How does a small protein hold a surface that is greasy, aromatic and positively charged all at once? That is the problem posed by this site on a Lactococcin 972 family bacteriocin from Streptomyces. Every structure and every binding verdict below is computed from a modelled interface; none is measured.

Target sequence: MVAINIDGSSPVRPLTVKDVGGGTWSYGTTLSGTTKTCYSNYIHQSKEHSATAKMADYSKKVTEVAGVWANAKVGASPGSTCYTYWATY

Starting binder, a minibinder of 82 residues: SDDEVELQVVSDGISLKLKMTKKQHVDLARGAKDDDDFAAKLKAFAKAQGDEANVKAVEAMDMADVWEIFKDEADDIEKSMS

Co-folded model of the target and the binder:
């Protein structure tokens, strides 16, 4: 499913949502003014898991138990490269 | 079998998706001498799996950044080992 966010301060874009690794991953970037946001959200119903967003010198990792969304985001300048990842354990 | 870790990294539309034992992950992260060595070892792992998409991903992504990701994950993975 493609969801279009029209209530944001950034240009409209499809959300990237994938069923991967036995869980659900929502990830991507948004641009609002001069700030690029890098986000990674992951949930796995039966395994401990994490989601991480890393961009420029900023990194946020969230680790959660089964059944709880791990939500991570960081912001930096628009020229920065966004790395998003999930892991299961 | 519960000693495996699965990880996917995406940057600029390039995806690196790996499933390996926790020991394999920790050994790759901590056994590399520099980012070129890490890249060579990760590429060899991908080739051994027959995974051409991951081979191309290793060639295209910044391996200094991916190595840092692997090292940060290794600390948590090691704690999860039984």
């Amino acid at each position: 499913m493609v969801a279009i966010n029209i209530d944001g301060s950034s240009p409209v874009r499809p959300l990237t949502v994938k069923d991967v690794g036995g869980g659900t991953w929502s990830y991507g970037t948004t641009l609002s003014g001069t700030t690029k946001t890098c986000y990674s959200n992951y949930i796995h119903q039966s395994k401990e898991h994490s989601a991480t967003a890393k961009m420029a010198d900023y990194s946020k990792k969230v680790t959660e138990v089964a059944g709880v969304w791990a939500n991570a985001k960081v912001g930096a300048s628009p020229g920065s490269t966004c790395y998003t990842y999930w892991a299961t354990y | 079998s519960d000693d495996e870790v699965e990880l996917q990294v995406v940057s600029d539309g390039i995806s690196l998706k790996l499933k390996m034992t926790k020991k394999q992950h920790v050994d790759l992260a901590r056994g590399a001498k520099d980012d070129d060595d890490f890249a060579a070892k990760l590429k060899a792992f991908a080739k051994a799996q027959g995974d051409e998409a991951n081979v191309k991903a290793v060639e295209a992504m910044d391996m200094a950044d991916v190595w840092e990701i692997f090292k940060d994950e290794a600390d948590d993975i090691e704690k999860s080992m039984s």

The target offers a strand bearing Tyr83, Tyr85 and Trp86, with Tyr89 just beyond it and Trp25 and Tyr27 nearby. Lys54 and Lys61 add positive charge. The binder answers with two elements. Its strand 1 (Val5 to Ser11) pairs backbone to backbone with the target strand, while its helix 4 sets Ile69 on Tyr83, Tyr85 and Lys54, and places Glu73 and Asp76 in salt bridges with Lys61. The starting design is the first running best, and each mutant is compared with the running best of its moment.

### Val10→Leu/Ile69→Trp/Asp76→Tyr

Give a verdict on this mutant, which changes one residue of binder strand 1 and two of helix 4: tighter, looser, or same binding?

Result: Looser, by a wide margin, is the prediction, and the running best stays. Leu10 keeps Val10's contacts with the target's Trp25, Tyr27 and Thr84. Trp69 holds only Tyr85, losing Lys54 and Tyr83. Tyr76 gives up the salt bridge with Lys61 for a hydrogen bond to Glu48. The lost charge pair probably contributes, though the three changes are not separated.

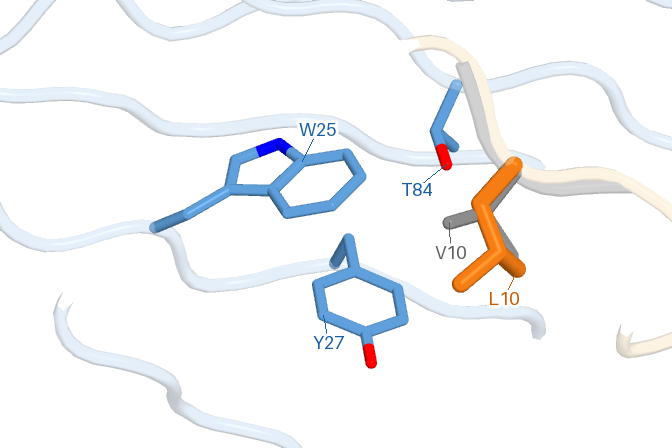
Close-up of Val10→Leu with target residues Trp25, Tyr27 and Thr84; the old side chain is gray, the new one orange and the target blue. These views use one predicted model apiece and draw its polar contacts as dashes; a bond that most other predictions lack is treated as absent in the text.

### Leu7→Val/Lys17→His/His25→Gln

Were the binder to carry these changes, in strand 1, strand 2 and helix 1, how would it fare against the target relative to the running best?

Result: Likely better, so this mutant becomes the running best. Leu7 packs on the target's Tyr85, which Val7 only grazes. Lys17 has marginal contacts and His17 no steady one. Gln25, where His25 had no steady contact, hydrogen-bonds to Tyr85. Elsewhere, Asp65 gains a salt bridge with Lys54, but two backbone pairings of strand 1 disappear. The contacts point both ways and do not settle which change helps.

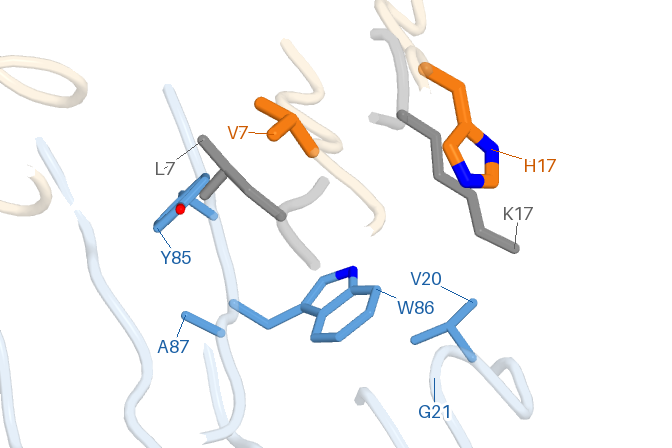
Close-up of Leu7→Val and Lys17→His with target residues Val20, Gly21, Tyr85, Trp86 and Ala87.

### Glu6→Asn/Glu73→Arg

Explain whether this mutant, changed in strand 1 and helix 4, gains or loses affinity for the target compared with the running best.

Result: It is predicted to lose a great deal of affinity, and the running best is kept. Asn6 still packs on the target's Trp86. Glu73 has a salt bridge with Lys61, packs on Tyr85 and Tyr89, and hydrogen-bonds to Tyr89; Arg73 merely brushes Trp86 and Ala87, and the whole pose shifts. A likely reason is charge: arginine is positive, like the lysine it would face.

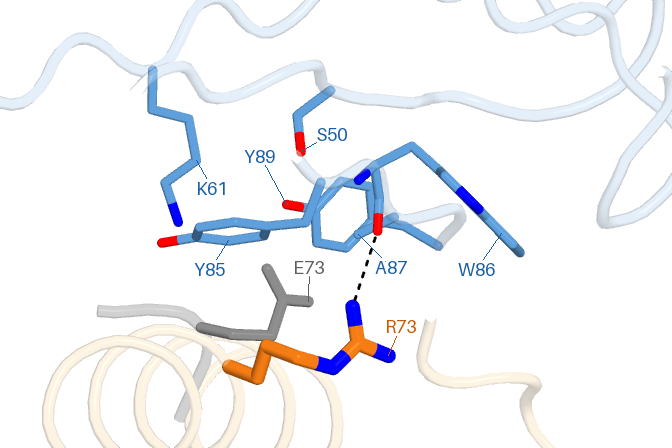
Close-up of Glu73→Arg with target residues Ser50, Lys61, Tyr85, Trp86, Ala87 and Tyr89.

### Ser11→Ala/Glu73→Asp

Give a verdict on this mutant, changed at the end of strand 1 and in helix 4: tighter, looser, or same binding?

Result: Tighter, according to the model, and the mutant is carried forward. Ala11 loses Ser11's hydrogen bond to the backbone of the target's Cys82 but still packs on Tyr83. Asp73 keeps the salt bridge with Lys61 and the contacts with Tyr85 and Tyr89, and adds a hydrogen bond to Tyr85. Keeping the negative charge presumably matters, but the gain belongs to the pair of changes.

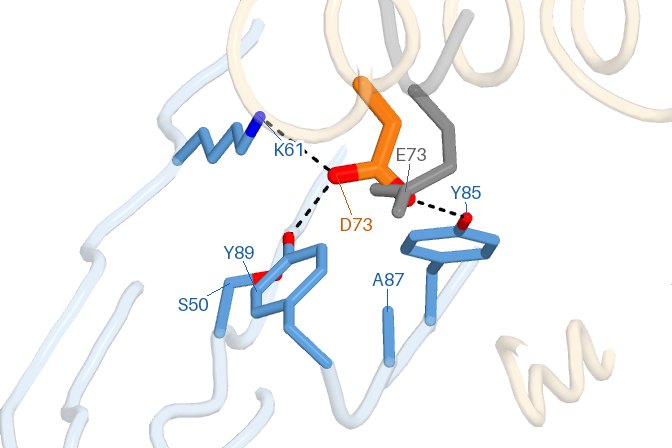
Close-up of Glu73→Asp with target residues Ser50, Lys61, Tyr85, Ala87 and Tyr89.

### Asp65→Ser

Were the binder to carry this single change, near the start of helix 4, how would it fare against the target relative to the running best?

Result: Likely on par, so the running best does not change. Asp65 packs on the target's Lys54 and Tyr83 and forms a salt bridge with Lys54. Ser65 keeps the packing and loses the salt bridge. The inference is that this charge pair adds little here.

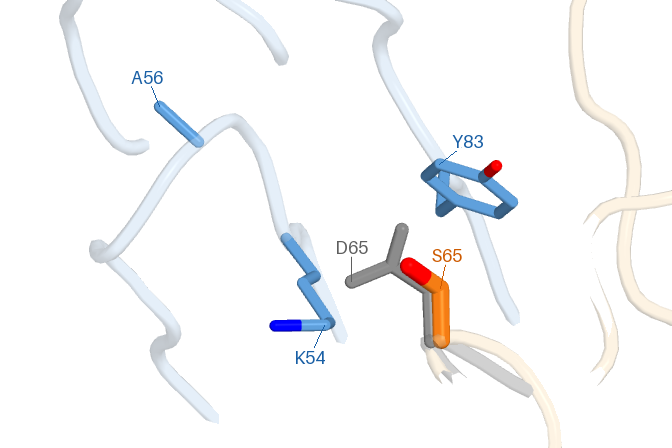
Close-up of Asp65→Ser with target residues Lys54, Ala56 and Tyr83.

### Val66→Met/Ile69→Asn

Explain whether this mutant, with two changes in helix 4, gains or loses affinity compared with the running best.

Result: A large loss of affinity is predicted, and the mutant is dropped. Met66 moves its packing from the target's Tyr83 to Tyr85. Asn69 stays on Tyr85 but loses Ile69's contact with Lys54. A polar amide is probably a poor substitute for a greasy side chain beside tyrosine, though Met66 may share the blame.

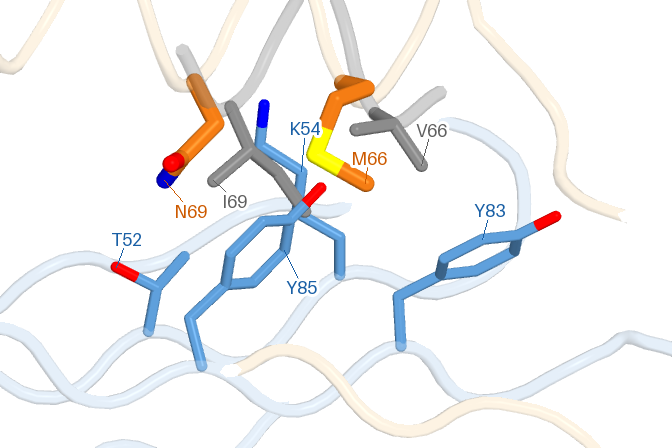
Close-up of Val66→Met and Ile69→Asn with target residues Thr52, Lys54, Tyr83 and Tyr85.

### Val10→Thr/Met61→Gly/Asp73→Asn

Give a verdict on this mutant, changed in strand 1, in the loop before helix 4 and in helix 4 itself: tighter, looser, or same binding?

Result: Much looser, the model predicts, and the running best stands. Thr10 loses the target's Trp25 but keeps Tyr27 and the backbone pairing with Thr84. Gly61 hardly reaches Tyr83, on which Met61 packs. Asn73 still hydrogen-bonds to Lys61 and Tyr89, but the salt bridge is gone, as is the hydrogen bond to Tyr85. Losing the negative charge is a plausible cause, not an isolated one.

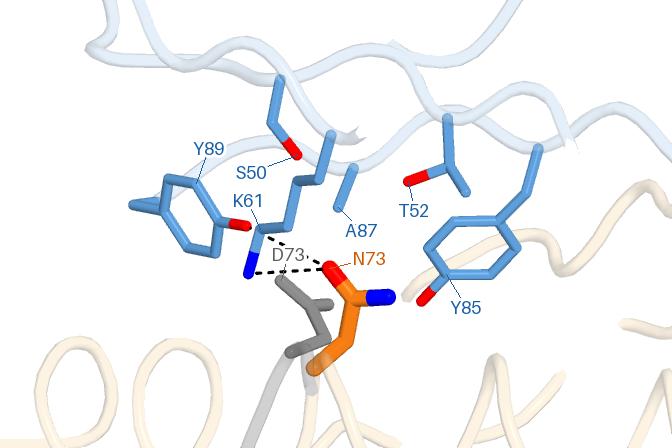
Close-up of Asp73→Asn with target residues Ser50, Thr52, Lys61, Tyr85, Ala87 and Tyr89.

### Val10→Thr/Asp76→Glu

Were the binder to carry these changes, in strand 1 and helix 4, how would it fare against the target relative to the running best?

Result: Likely on par, and the running best is retained. Thr10 now keeps the target's Trp25 but loses Tyr27, and still pairs with Thr84 through the backbone. Glu76 preserves the salt bridge with Lys61, loses a hydrogen bond to Thr63, and comes close to Glu48, a like charge. Keeping the charge pair with Lys61 may be why little changes.

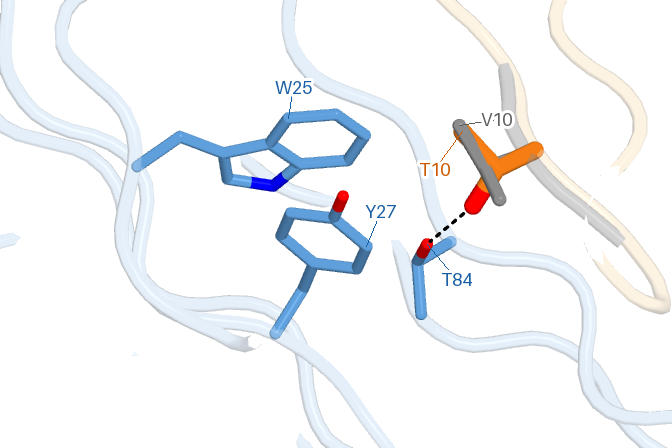
Close-up of Val10→Thr with target residues Trp25, Tyr27 and Thr84.

### Glu6→Gln/Gln8→Met/Ile69→Val

Explain whether this mutant, with two changes in strand 1 and one in helix 4, gains or loses affinity compared with the running best.

Result: It loses affinity heavily, by prediction, and goes no further. Gln6 packs on the target's Trp86 but loses the backbone pairing with Thr88. Met8 adds packing on Val20, yet every hydrogen bond between Gln8 and Trp86 is gone. Val69 drops Lys54 and keeps Tyr85. Methionine's side chain cannot replace glutamine's hydrogen bonding, which may be part of the cost.

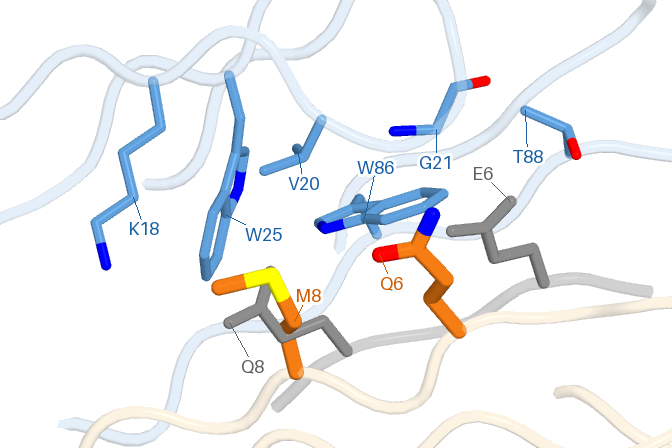
Close-up of Glu6→Gln and Gln8→Met with target residues Lys18, Val20, Gly21, Trp25, Trp86 and Thr88.

### Ile69→Met/Asp73→Met

Give a verdict on this mutant, with two methionines in helix 4: tighter, looser, or same binding?

Result: Far looser is the predicted answer, leaving the running best in place. Met69 exchanges the target's Lys54 for Thr52 and Tyr83 while holding Tyr85. Met73 packs on Tyr85 and Ala87 but loses the salt bridge with Lys61 and the hydrogen bonds to Tyr85 and Tyr89. An uncharged side chain cannot pair with lysine's charge, the likeliest reason.

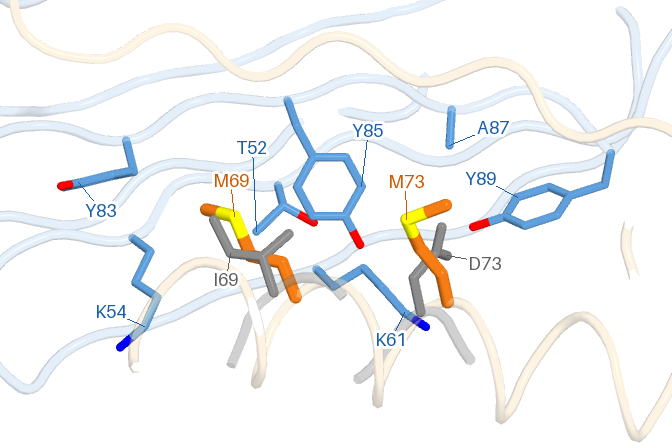
Close-up of Ile69→Met and Asp73→Met with target residues Thr52, Lys54, Lys61, Tyr83, Tyr85, Ala87 and Tyr89.

### Asp65→Pro

Were the binder to carry this single change, near the start of helix 4, how would it fare against the target relative to the running best?

Result: Likely better, and the mutant becomes the running best. Pro65 keeps the packing on the target's Lys54 and Tyr83 and gives up the salt bridge with Lys54. Elsewhere, the backbone of Asp62 hydrogen-bonds to Tyr83, Ile69 reaches Thr52, and Asp72 forms a salt bridge with Lys61. Proline's rigidity may suit this spot, but the contacts alone do not prove it.

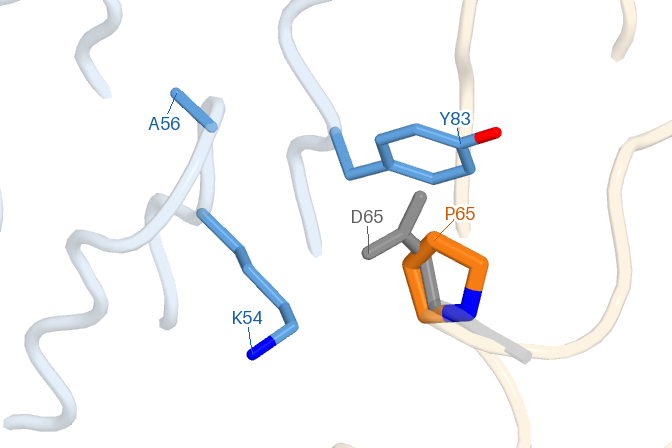
Close-up of Asp65→Pro with target residues Lys54, Ala56 and Tyr83.

### Asp72→Glu

Explain whether this mutant, changed in helix 4, gains or loses affinity for the target compared with the running best.

Result: Neither; affinity is predicted to hold steady, and the running best remains. The backbone hydrogen bond from residue 72 to the target's Lys61 survives. Glu72 packs on that lysine but loses Asp72's salt bridge. Asp73 and Asp76 also pair with Lys61, which may soften the loss.

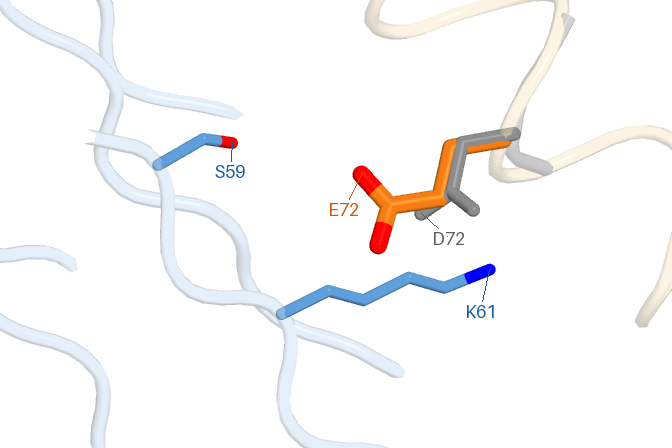
Close-up of Asp72→Glu with target residues Ser59 and Lys61.

### Val7→Ala

Give a verdict on this mutant, trimmed in the middle of strand 1: tighter, looser, or same binding?

Result: Same, as far as the model can tell, so the running best is unchanged. Ala7 still packs on the target's Tyr85 and Ala87, as Val7 does. The smaller side chain apparently suffices, even though Val5 loses Tyr89 and Asp72 its salt bridge with Lys61.

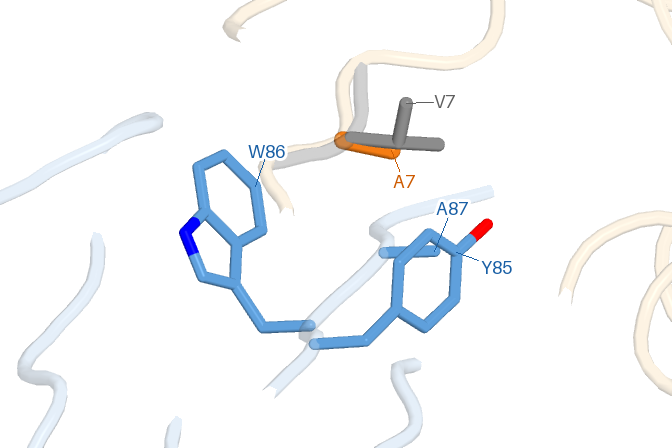
Close-up of Val7→Ala with target residues Tyr85, Trp86 and Ala87.

### Val5→Leu/Val7→Pro

Were the binder to carry these two changes in strand 1, how would it fare against the target relative to the running best?

Result: Likely on par, and the running best is kept. Leu5 leaves the target's Tyr89 and only skims Thr88; Pro7 has just a faint contact with Tyr85. The backbone pairings of Glu6 with Thr88 and Gln8 with Trp86 vanish too. New hydrogen bonds from Asp12 to Thr81 and Gln25 to Tyr85 may compensate, but the contacts do not fully explain the tie.

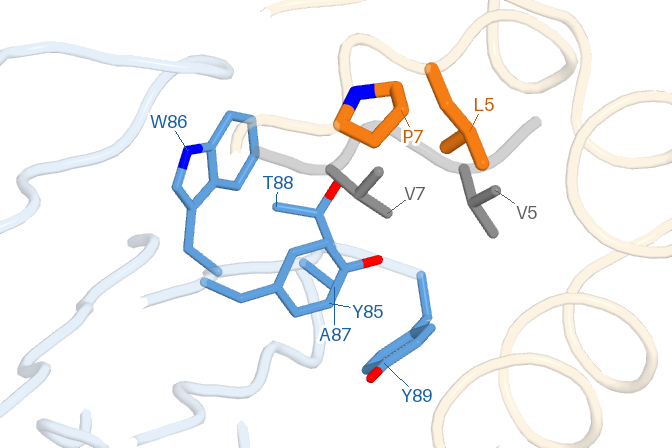
Close-up of Val5→Leu and Val7→Pro with target residues Tyr85, Trp86, Ala87, Thr88 and Tyr89.

### Asp12→Phe/His17→Lys/Phe70→Arg

Explain whether this mutant, changed in the loop after strand 1, in strand 2 and in helix 4, gains or loses affinity compared with the running best.

Result: It is predicted to lose affinity severely, and it is set aside. In the running best, Phe70 packs on the target's Tyr85, His17 packs on Trp86, and Asp12 scarcely meets Thr81 and Cys82. The model gives no reliable placement for the mutant, so its new contacts cannot be described. Replacing aromatic Phe70 with a charged arginine is a plausible, unisolated cause.

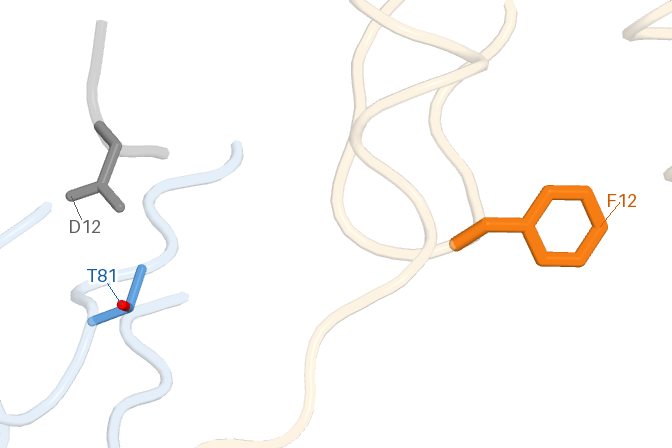
Close-up of Asp12→Phe with target residue Thr81, the mutant laid onto the earlier design's pose.

### Glu6→Lys/Glu68→Ala/Ile69→Leu

Give a verdict on this mutant, changed once in strand 1 and twice in helix 4: tighter, looser, or same binding?

Result: Much looser, in the model's estimate, and the running best stands. Lys6 still packs on the target's Trp86 but loses the backbone pairing with Thr88. Ala68, like Glu68, scarcely meets Lys54, and Leu69 repeats Ile69's contacts with Thr52, Lys54 and Tyr85. Strand 1 also loses contacts at Val5, Val7 and Gln8. These losses fit the verdict without explaining its size.

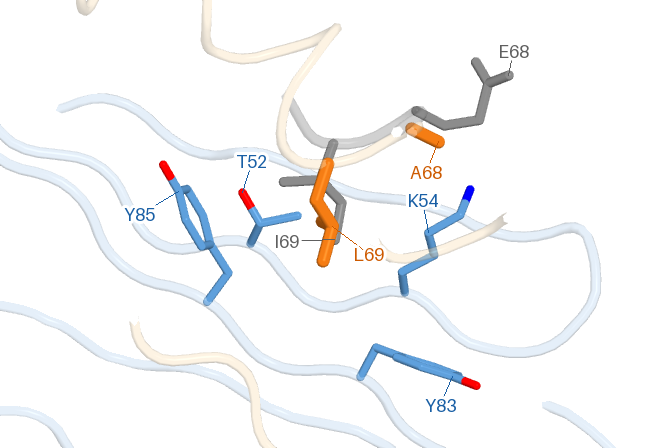
Close-up of Glu68→Ala and Ile69→Leu with target residues Thr52, Lys54, Tyr83 and Tyr85.

### The overall best

The best design is the Asp65→Pro mutant, which also carries Leu7→Val, Ser11→Ala, His17, Gln25 and Asp73. It is predicted to bind far better than the starting design.

Final binder: SDDEVEVQVVADGISLHLKMTKKQQVDLARGAKDDDDFAAKLKAFAKAQGDEANVKAVEAMDMAPVWEIFKDDADDIEKSMS

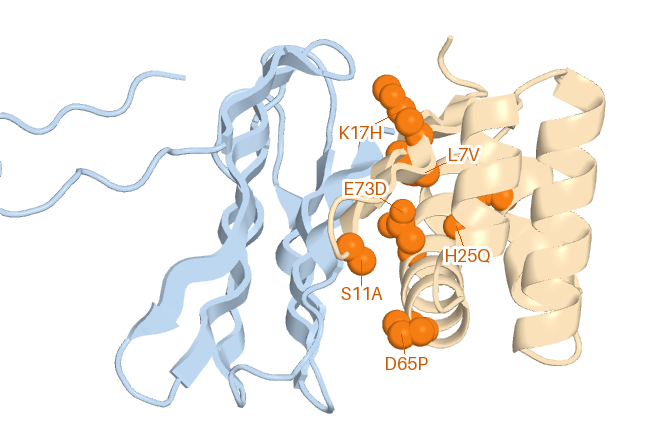
The whole final complex, target pale blue and binder pale orange, with the side chains that differ from the start shown as orange spheres.

### What this target wants from a binder

The predictions favor a negative side chain at binder position 73, facing the target's Lys61 and near Tyr85 and Tyr89. Glutamate and aspartate both serve, while arginine, asparagine and methionine appear only in mutants that fare far worse, always with other changes. At position 76, aspartate or glutamate keeps a salt bridge with Lys61; tyrosine does not.

Position 69 is best left as isoleucine, against Thr52, Lys54 and Tyr85. Tryptophan, asparagine, valine, methionine and leucine all occur in much weaker mutants, though none is tested alone. Phe70 on Tyr85 also looks worth keeping, on thinner evidence.

In strand 1, Glu6 and Gln8 meet Trp86, and the mutants that alter them fare badly, again in company. Position 7 is forgiving: alanine alone matches valine. Position 10 accepts threonine in one pairing, so valine is not strictly required.

Position 65 gives the cleanest lesson. Packing on Lys54 and Tyr83 persists with aspartate, serine or proline; serine ties with aspartate, and proline is predicted to do better. A salt bridge is therefore not valuable everywhere. Avoid removing the negative charge that faces Lys61 at position 73, and avoid polar or charged replacements where helix 4 packs on Tyr85.